# Tuning a minibinder for an archaeal winged helix protein

The target is an ArnR1-like winged helix-turn-helix domain-containing protein from Archaea.

Target sequence: MQSLHNIEGKNIKEMDALEIALSLKRRPAYVQCYCILKCVSMNSNLKLYQLSRLLGLDYYQVMKRVSELSIKGFLHIKNGTISITDDGIKLKDALESLIMLLHAKDVDEEDVSKRLSLYEILA

Starting minibinder sequence: MSKKRKKIIKAFSKIIKKIMGDKSSLIIDLITGKADDGSPMPEENYPPPSLKSDEEKDEYVLKKFKKQ

Computed backbone of the complex, before any changes:
Amino acid sequence: MQSLHNIEGKNIKEMDALEIALSLKRRPAYVQCYCILKCVSMNSNLKLYQLSRLLGLDYYQVMKRVSELSIKGFLHIKNGTISITDDGIKLKDALESLIMLLHAKDVDEEDVSKRLSLYEILA
Amino acid sequence: MSKKRKKIIKAFSKIIKKIMGDKSSLIIDLITGKADDGSPMPEENYPPPSLKSDEEKDEYVLKKFKKQ
Repeated sequence: MQSLHNIEGKNIKEMDALEIALSLKRRPAYVQCYCILKCVSMNSNLKLYQLSRLLGLDYYQVMKRVSELSIKGFLHIKNGTISITDDGIKLKDALESLIMLLHAKDVDEEDVSKRLSLYEILA
Repeated sequence: MSKKRKKIIKAFSKIIKKIMGDKSSLIIDLITGKADDGSPMPEENYPPPSLKSDEEKDEYVLKKFKKQ
């Protein structure tokens, strides 16, 4: 068994959206939001400090992003813990696609246009 | 900077408006960089130093935001 071959079709080590997001020298706001949404979607009953530690983001930056996402209905805060809403899952998936398109290396412009066209059809 | 990135962001913004409707404005501002540069909150919003545990700090902060 070769773990390098678990990712078919690419000459790749783990280039999923979360790995890409965590590898950036500077994380713009939409990347930070993706990391938070992804982490909350994978882990029930998260609190702010756990999220900050898991992502390596400043505690008050996480607080800022969680507040913004909660006000718009992408996250829900109940009993001191954070959960993701249905709209939050849609945003997470959209941001995941965006991060792959903007930040993955060796992205072919024609392939990008093809993928964006598919998203318009499925929407 | 590049024309490729601008094209991708523009196309993606149209898709997000279709999917998210009224909620799309925040998302588009986050993607275009208009909303924020990613800087942390000012230290004046820190929980008081008398709160010793991470649990107490989280409860203070989350309770404060829930009231807003």

All structures and binding effects here are computer predictions, not measurements.

## 1. F12->R

After F12->R, predicted binding to the target is tentatively reduced. The swap replaces an aromatic ring in the binder's first helix with a long, positively charged side chain. Neither version can be placed reliably on the target, so contacts cannot explain the drop. The starting sequence remains the working design.

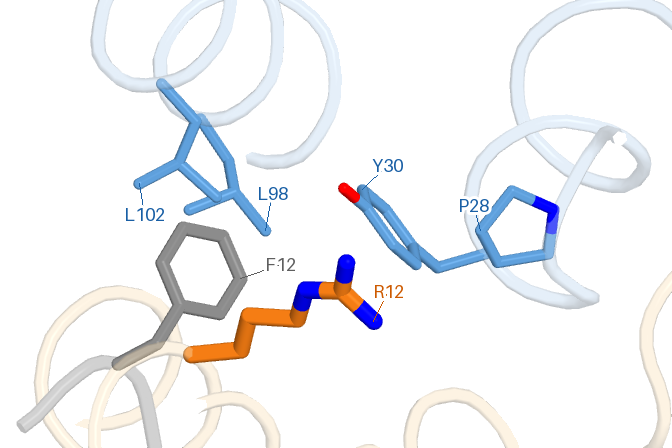
F12->R, with the old binder overlaid on the new pose, the old side chain in gray, the new one in orange, and target P28, Y30, L98 and L102 in blue. Throughout, dashed lines are the polar contacts of just the one model drawn; a bond that most other predictions lack is treated as absent in the text.

## 2. D58->L

Edited by D58->L, the binder is predicted to bind more strongly. The aspartate version has no dependable pose, whereas leucine, in the third helix, settles against target L48 and I77. These greasy side chains probably welcome a hydrocarbon more than a charge that must shed water to approach them. The swap joins the working design.

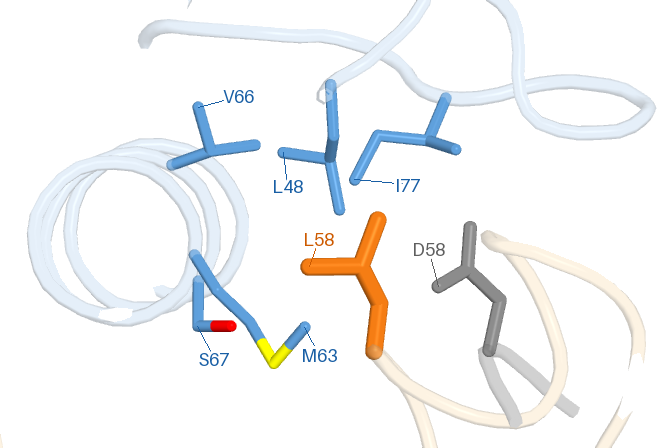
D58->L near target L48, M63 and I77, with the old binder overlaid on the new pose.

## 3. D22->R

Under D22->R, computed affinity holds steady. This binder loop position makes no lasting contact with the target as either aspartate or arginine, which likely explains why even a charge reversal matters so little. D22 stays.

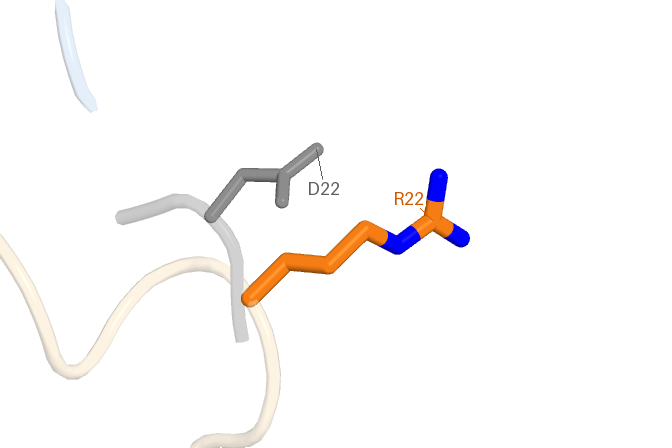
D22->R, with no target residue near enough to show.

## 4. I31->M

With I31->M, the binder is expected to bind equally well. Isoleucine in the second helix touches target Y30 and L98, while methionine keeps only L98. Binder S39 and F65 also lose contact with target K64. Another hydrophobic side chain seems acceptable here, but the working design keeps I31.

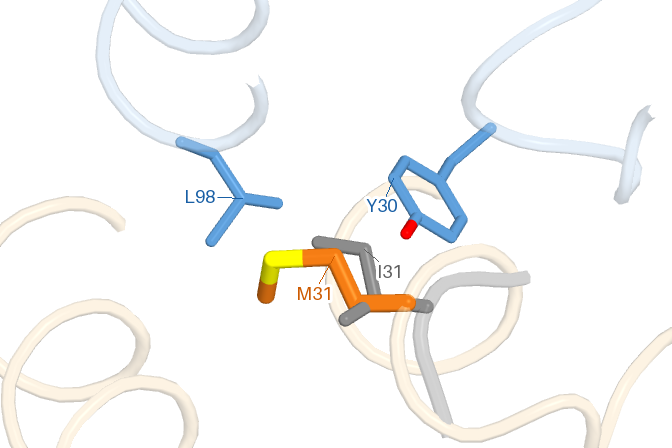
I31->M beside target Y30 and L98.

## 5. I15->Q

In the prediction, I15->Q leaves the binder holding on about as tightly. Isoleucine in the first helix rests against target Y119 and A123. Glutamine lies against target Y119 and E120 and hydrogen-bonds to the backbone of L116 and Y119. The new polar bonds may offset the lost hydrophobic contact. I15 is retained.

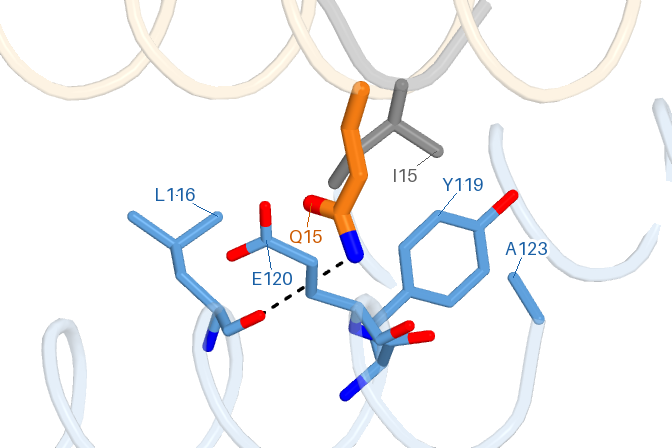
I15->Q among target L116, Y119, E120 and A123.

## 6. K7->L

The bottom line on K7->L is that predicted binding is unaffected. Lysine in the first helix only grazes target S113, and leucine only grazes target L116. Extra hydrophobicity presumably earns little when so little of it meets the target. The swap is set aside.

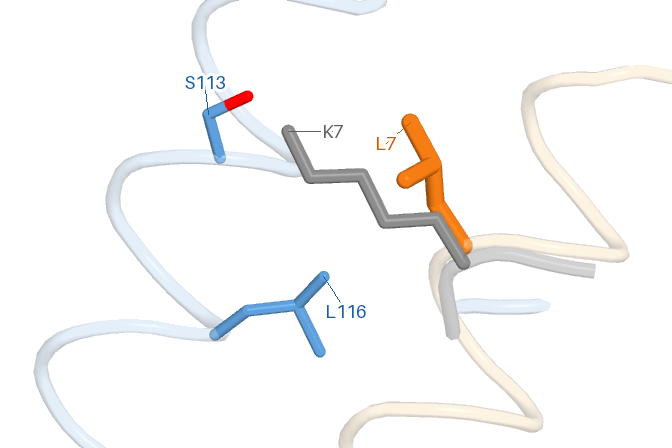
K7->L near target S113 and L116.

## 7. R5->T

Modelled binding after R5->T appears unchanged. Both side chains reach from the first helix to target L102, although binder A11 loses its contact with target L116. Arginine's length and charge seem dispensable for this packing. The working design keeps R5.

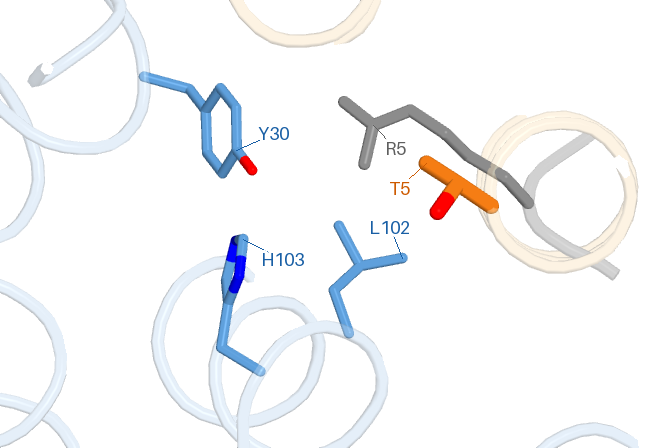
R5->T with target Y30, L102 and H103.

## 8. L26->F

If the binder takes L26->F, it is predicted to bind far more strongly. Leucine in the second helix meets only target K72, while phenylalanine spreads across E68, L69, K72 and F74. The broad ring plausibly fills this patch better, covering both hydrophobic residues and the carbon stems of charged ones.

Elsewhere, binder I19 gains target A123, while binder M20 and I31 part from target F74 and Y30, respectively. F26 is carried forward alongside L58.

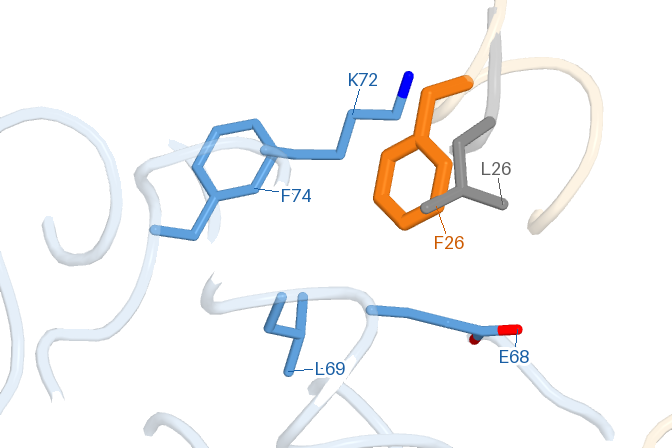
L26->F against target E68, L69, K72 and F74.

## 9. S39->G

Under S39->G, predicted affinity stays level. Serine in this binder loop makes a backbone hydrogen bond to target K64, and glycine makes one to target Q61 instead. Backbone bonding needs no side chain, which may be why removing it is tolerated. S39 remains.

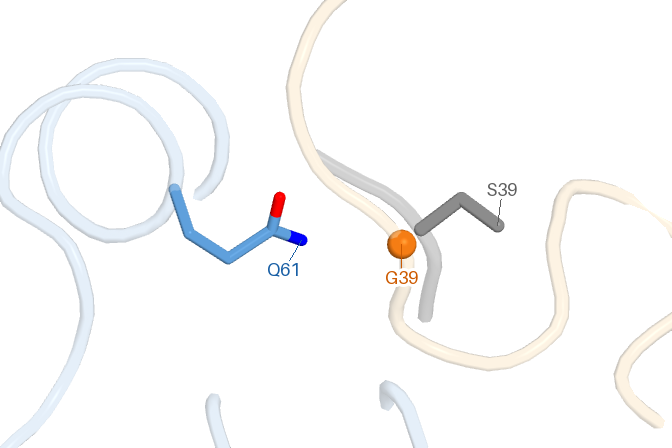
S39->G next to target Q61.

## 10. P47->G

If P47->G is made, the binder is expected to bind worse. The loop proline sits against target M63, whereas glycine just brushes target G56, and the binder's pose shifts. Binder D36 loses its salt bridge to target K64, and binder G38 its backbone hydrogen bond to target Q32.

There are compensations: D36 escapes the like charge of target E68 and bonds to the backbone of target A29, while binder F12 and V61 pick up target L116 and L22. These apparently fall short. Proline's rigid ring may hold the loop in a shape that flexible glycine cannot maintain, and P47 stays.

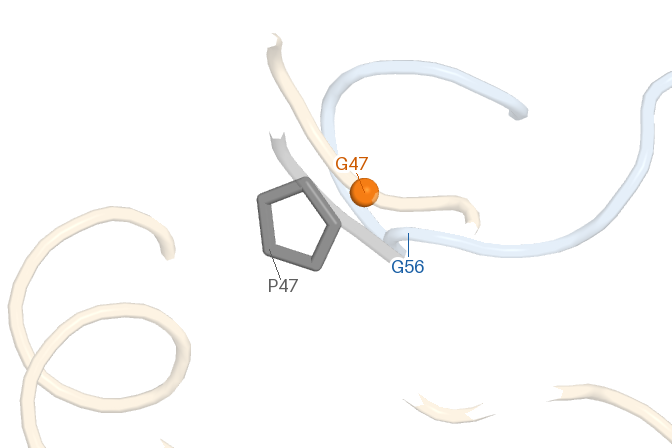
P47->G near target G56, with the old binder overlaid on the new pose.

## 11. L30->I

L30->I probably leaves the modelled binder attached just as tightly. Both isomers, in the second helix, contact target Y30 and C33, and isoleucine adds A29. Binder I31 gains target L95, but binder D36 and E55 lose target A29 and G80. It looks like an even trade, and L30 is kept.

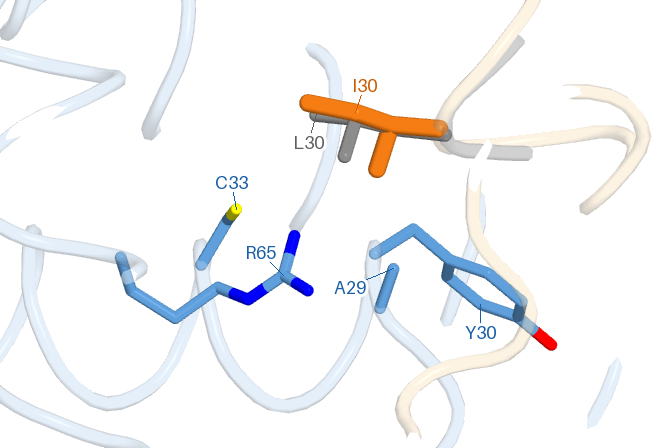
L30->I among target A29, Y30, C33 and R65.

## 12. F26->E

For F26->E, the bottom line is poorer predicted binding. Glutamate keeps target K72 but gives up the ring's contacts with E68, L69 and F74. Nearby, binder M20 trades target L91 for F74, and binder I31 gains target L95. Lost coverage is the likely cost, perhaps compounded by placing an acid near target E68. F26 stays.

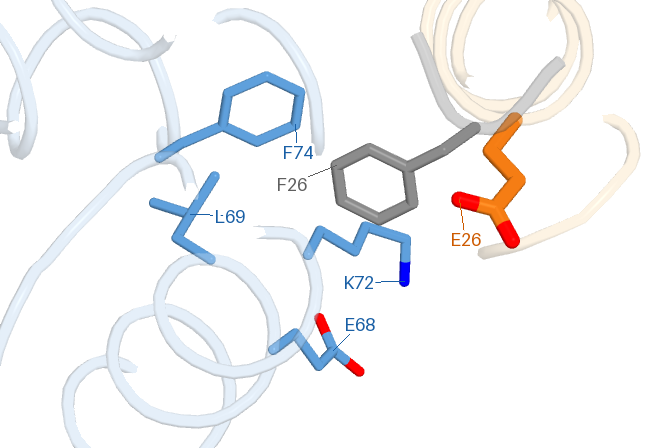
F26->E beside target E68, L69, K72 and F74.

## 13. R5->K

After R5->K, computed binding looks unchanged. Lysine preserves the packing against target L102 but drops the hydrogen bond that arginine makes to target Y30 in the working design. Binder I9 also comes to touch L102. As with threonine, reaching that leucine seems to be enough. The swap is not adopted.

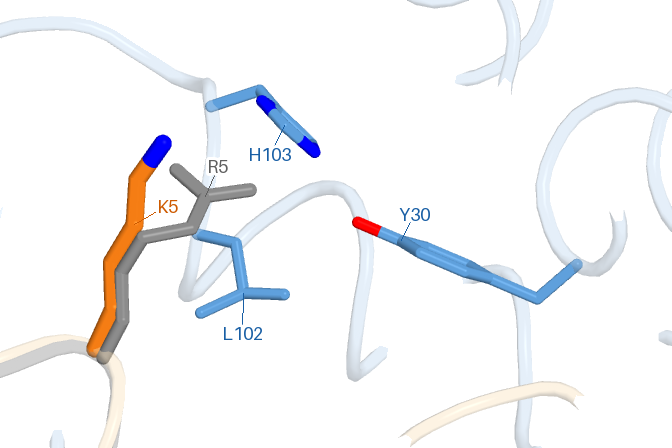
R5->K near target Y30, L102 and H103.

## 14. F12->D

Edited by F12->D, the binder is predicted to bind far less strongly. In the working design, this first-helix ring lies on target A94 and L98. Aspartate touches only L98, and binder F26 loses target L69, although binder I31 gains target Y30 and L95.

Pressing a charge against a nonpolar surface is probably the main penalty. That fits the earlier arginine variant too, since either charge fares worse than the ring. F12 is retained.

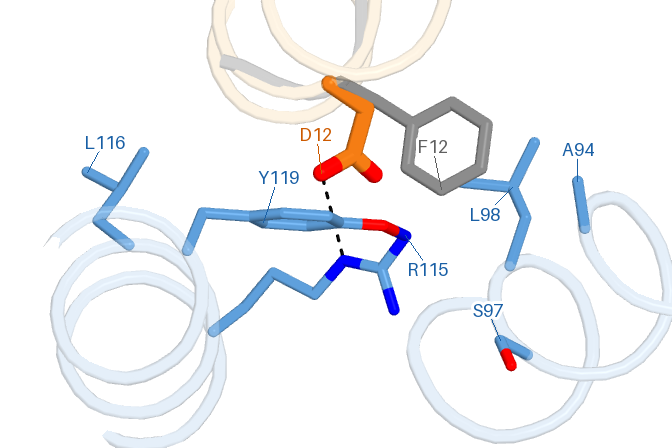
F12->D with target residues including A94, L98, L116 and Y119.

## 15. K23->R

Under K23->R, expected affinity holds steady. From the second helix, both residues hydrogen-bond to the backbone of target K72, lean on F74 and form a salt bridge with D87. Arginine adds packing against K72 and D87, while neighboring hydrophobic contacts are both gained and lost. Either long, positive side chain seems to serve, and K23 stays.

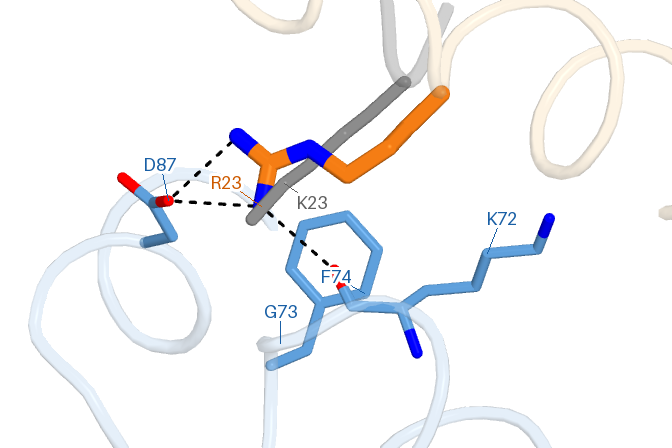
K23->R beside target K72, G73, F74 and D87.

## 16. F65->Y

With F65->Y, the binder is predicted to bind equally well. Phenylalanine in the third helix contacts target S67, E68 and I71, while tyrosine meets K64 instead. Binder F26 also loses target L69. The contacts alone do not explain why these losses are tolerated. The working design keeps F65.

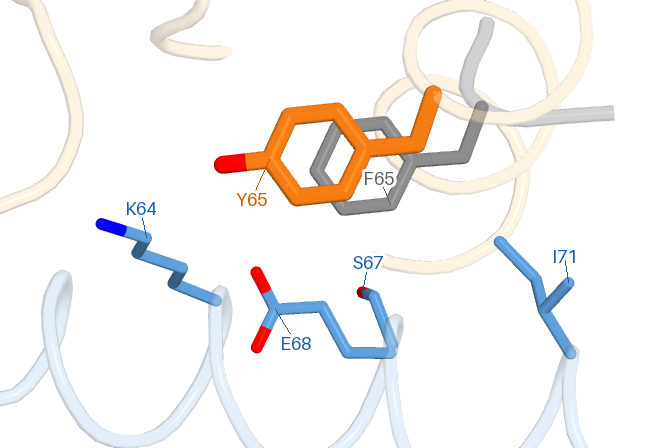
F65->Y near target K64, S67, E68 and I71.

## 17. Y46->R

Y46->R is expected to leave the binder gripping the target more tightly. Both side chains rest on target Y60, so this loop position keeps its partner. The differences lie elsewhere: binder M41 gains a backbone-to-backbone hydrogen bond with target Y60, binder P40 meets target D58, and binder I31 regains target Y30. Arginine may help indirectly, by letting the loop seat more snugly. R46 enters the working design.

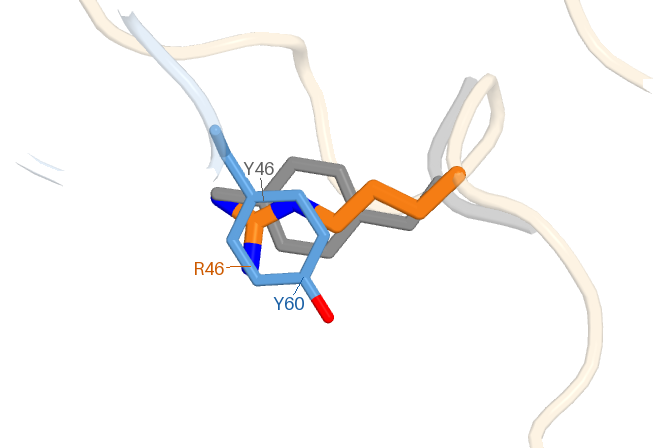
Y46->R against target Y60.

## 18. I8->F

The upshot of I8->F is poorer computed binding. Isoleucine in the first helix nestles among target L101, L102 and V112, and phenylalanine loses V112. Both are hydrophobic, so shape is the likelier issue: a compact, branched side chain may fit where a larger, flat ring cannot. I8 stays.

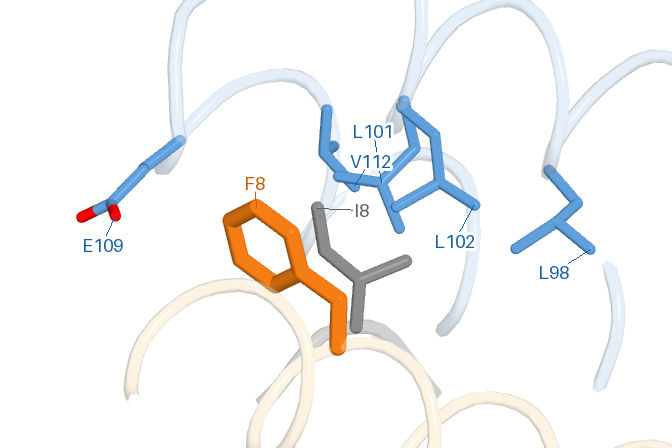
I8->F among target L98, L101, L102, E109 and V112.

## 19. F26->D

Predicted binding after F26->D is reduced. Aspartate forms a salt bridge with target K72 but loses the ring's contacts with E68 and F74. Binder L30 and I31 gain packing, while binder K4 loses its hydrogen bond to the backbone of target V107 and binder I15 leaves target E120. Together with the glutamate variant, this suggests that an acid near K72 cannot replace broad aromatic packing. F26 is kept.

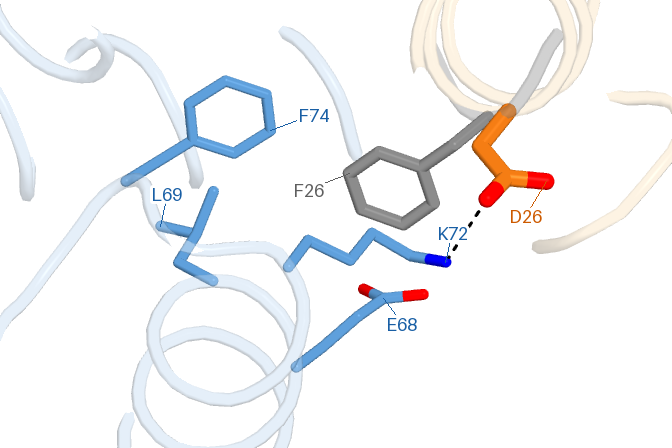
F26->D beside target E68, L69, K72 and F74.

## What the predictions favor

The best design in the series combines D58->L, L26->F and Y46->R. It is predicted to bind far better than the start, with a confidently modelled interface.

Final sequence: MSKKRKKIIKAFSKIIKKIMGDKSSFIIDLITGKADDGSPMPEENRPPPSLKSDEEKLEYVLKKFKKQ

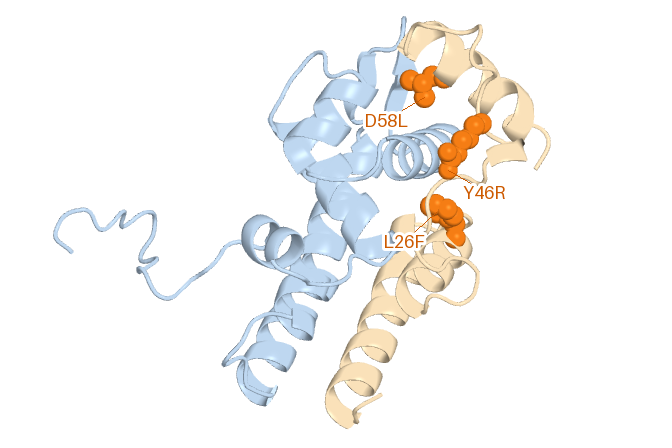
The final complex, with the target in pale blue, the binder in pale orange, and side chains that differ from the start as orange spheres.

The predictions chiefly favor hydrophobic side chains shaped to their patch of target. On the binder, that means an aromatic ring at 26 across target E68, K72 and F74, phenylalanine at 12 on target A94 and L98, and leucine at 58 against target L48 and I77. At binder position 8, compact isoleucine suits target L101, L102 and V112.

They also favor a well-seated binder loop, with proline at 47 on target M63 and arginine at 46 on target Y60. Either lysine or arginine at binder position 23 can pair with target D87. Binder positions 5, 7, 15, 22, 30, 31, 39 and 65 tolerate the swaps tried, without a clear predicted gain.

The binder changes to avoid, by these predictions, are a charge at 12, an acid at 26 even when it makes a salt bridge, aspartate at 58, a bulky ring at 8, and glycine in place of the proline at 47.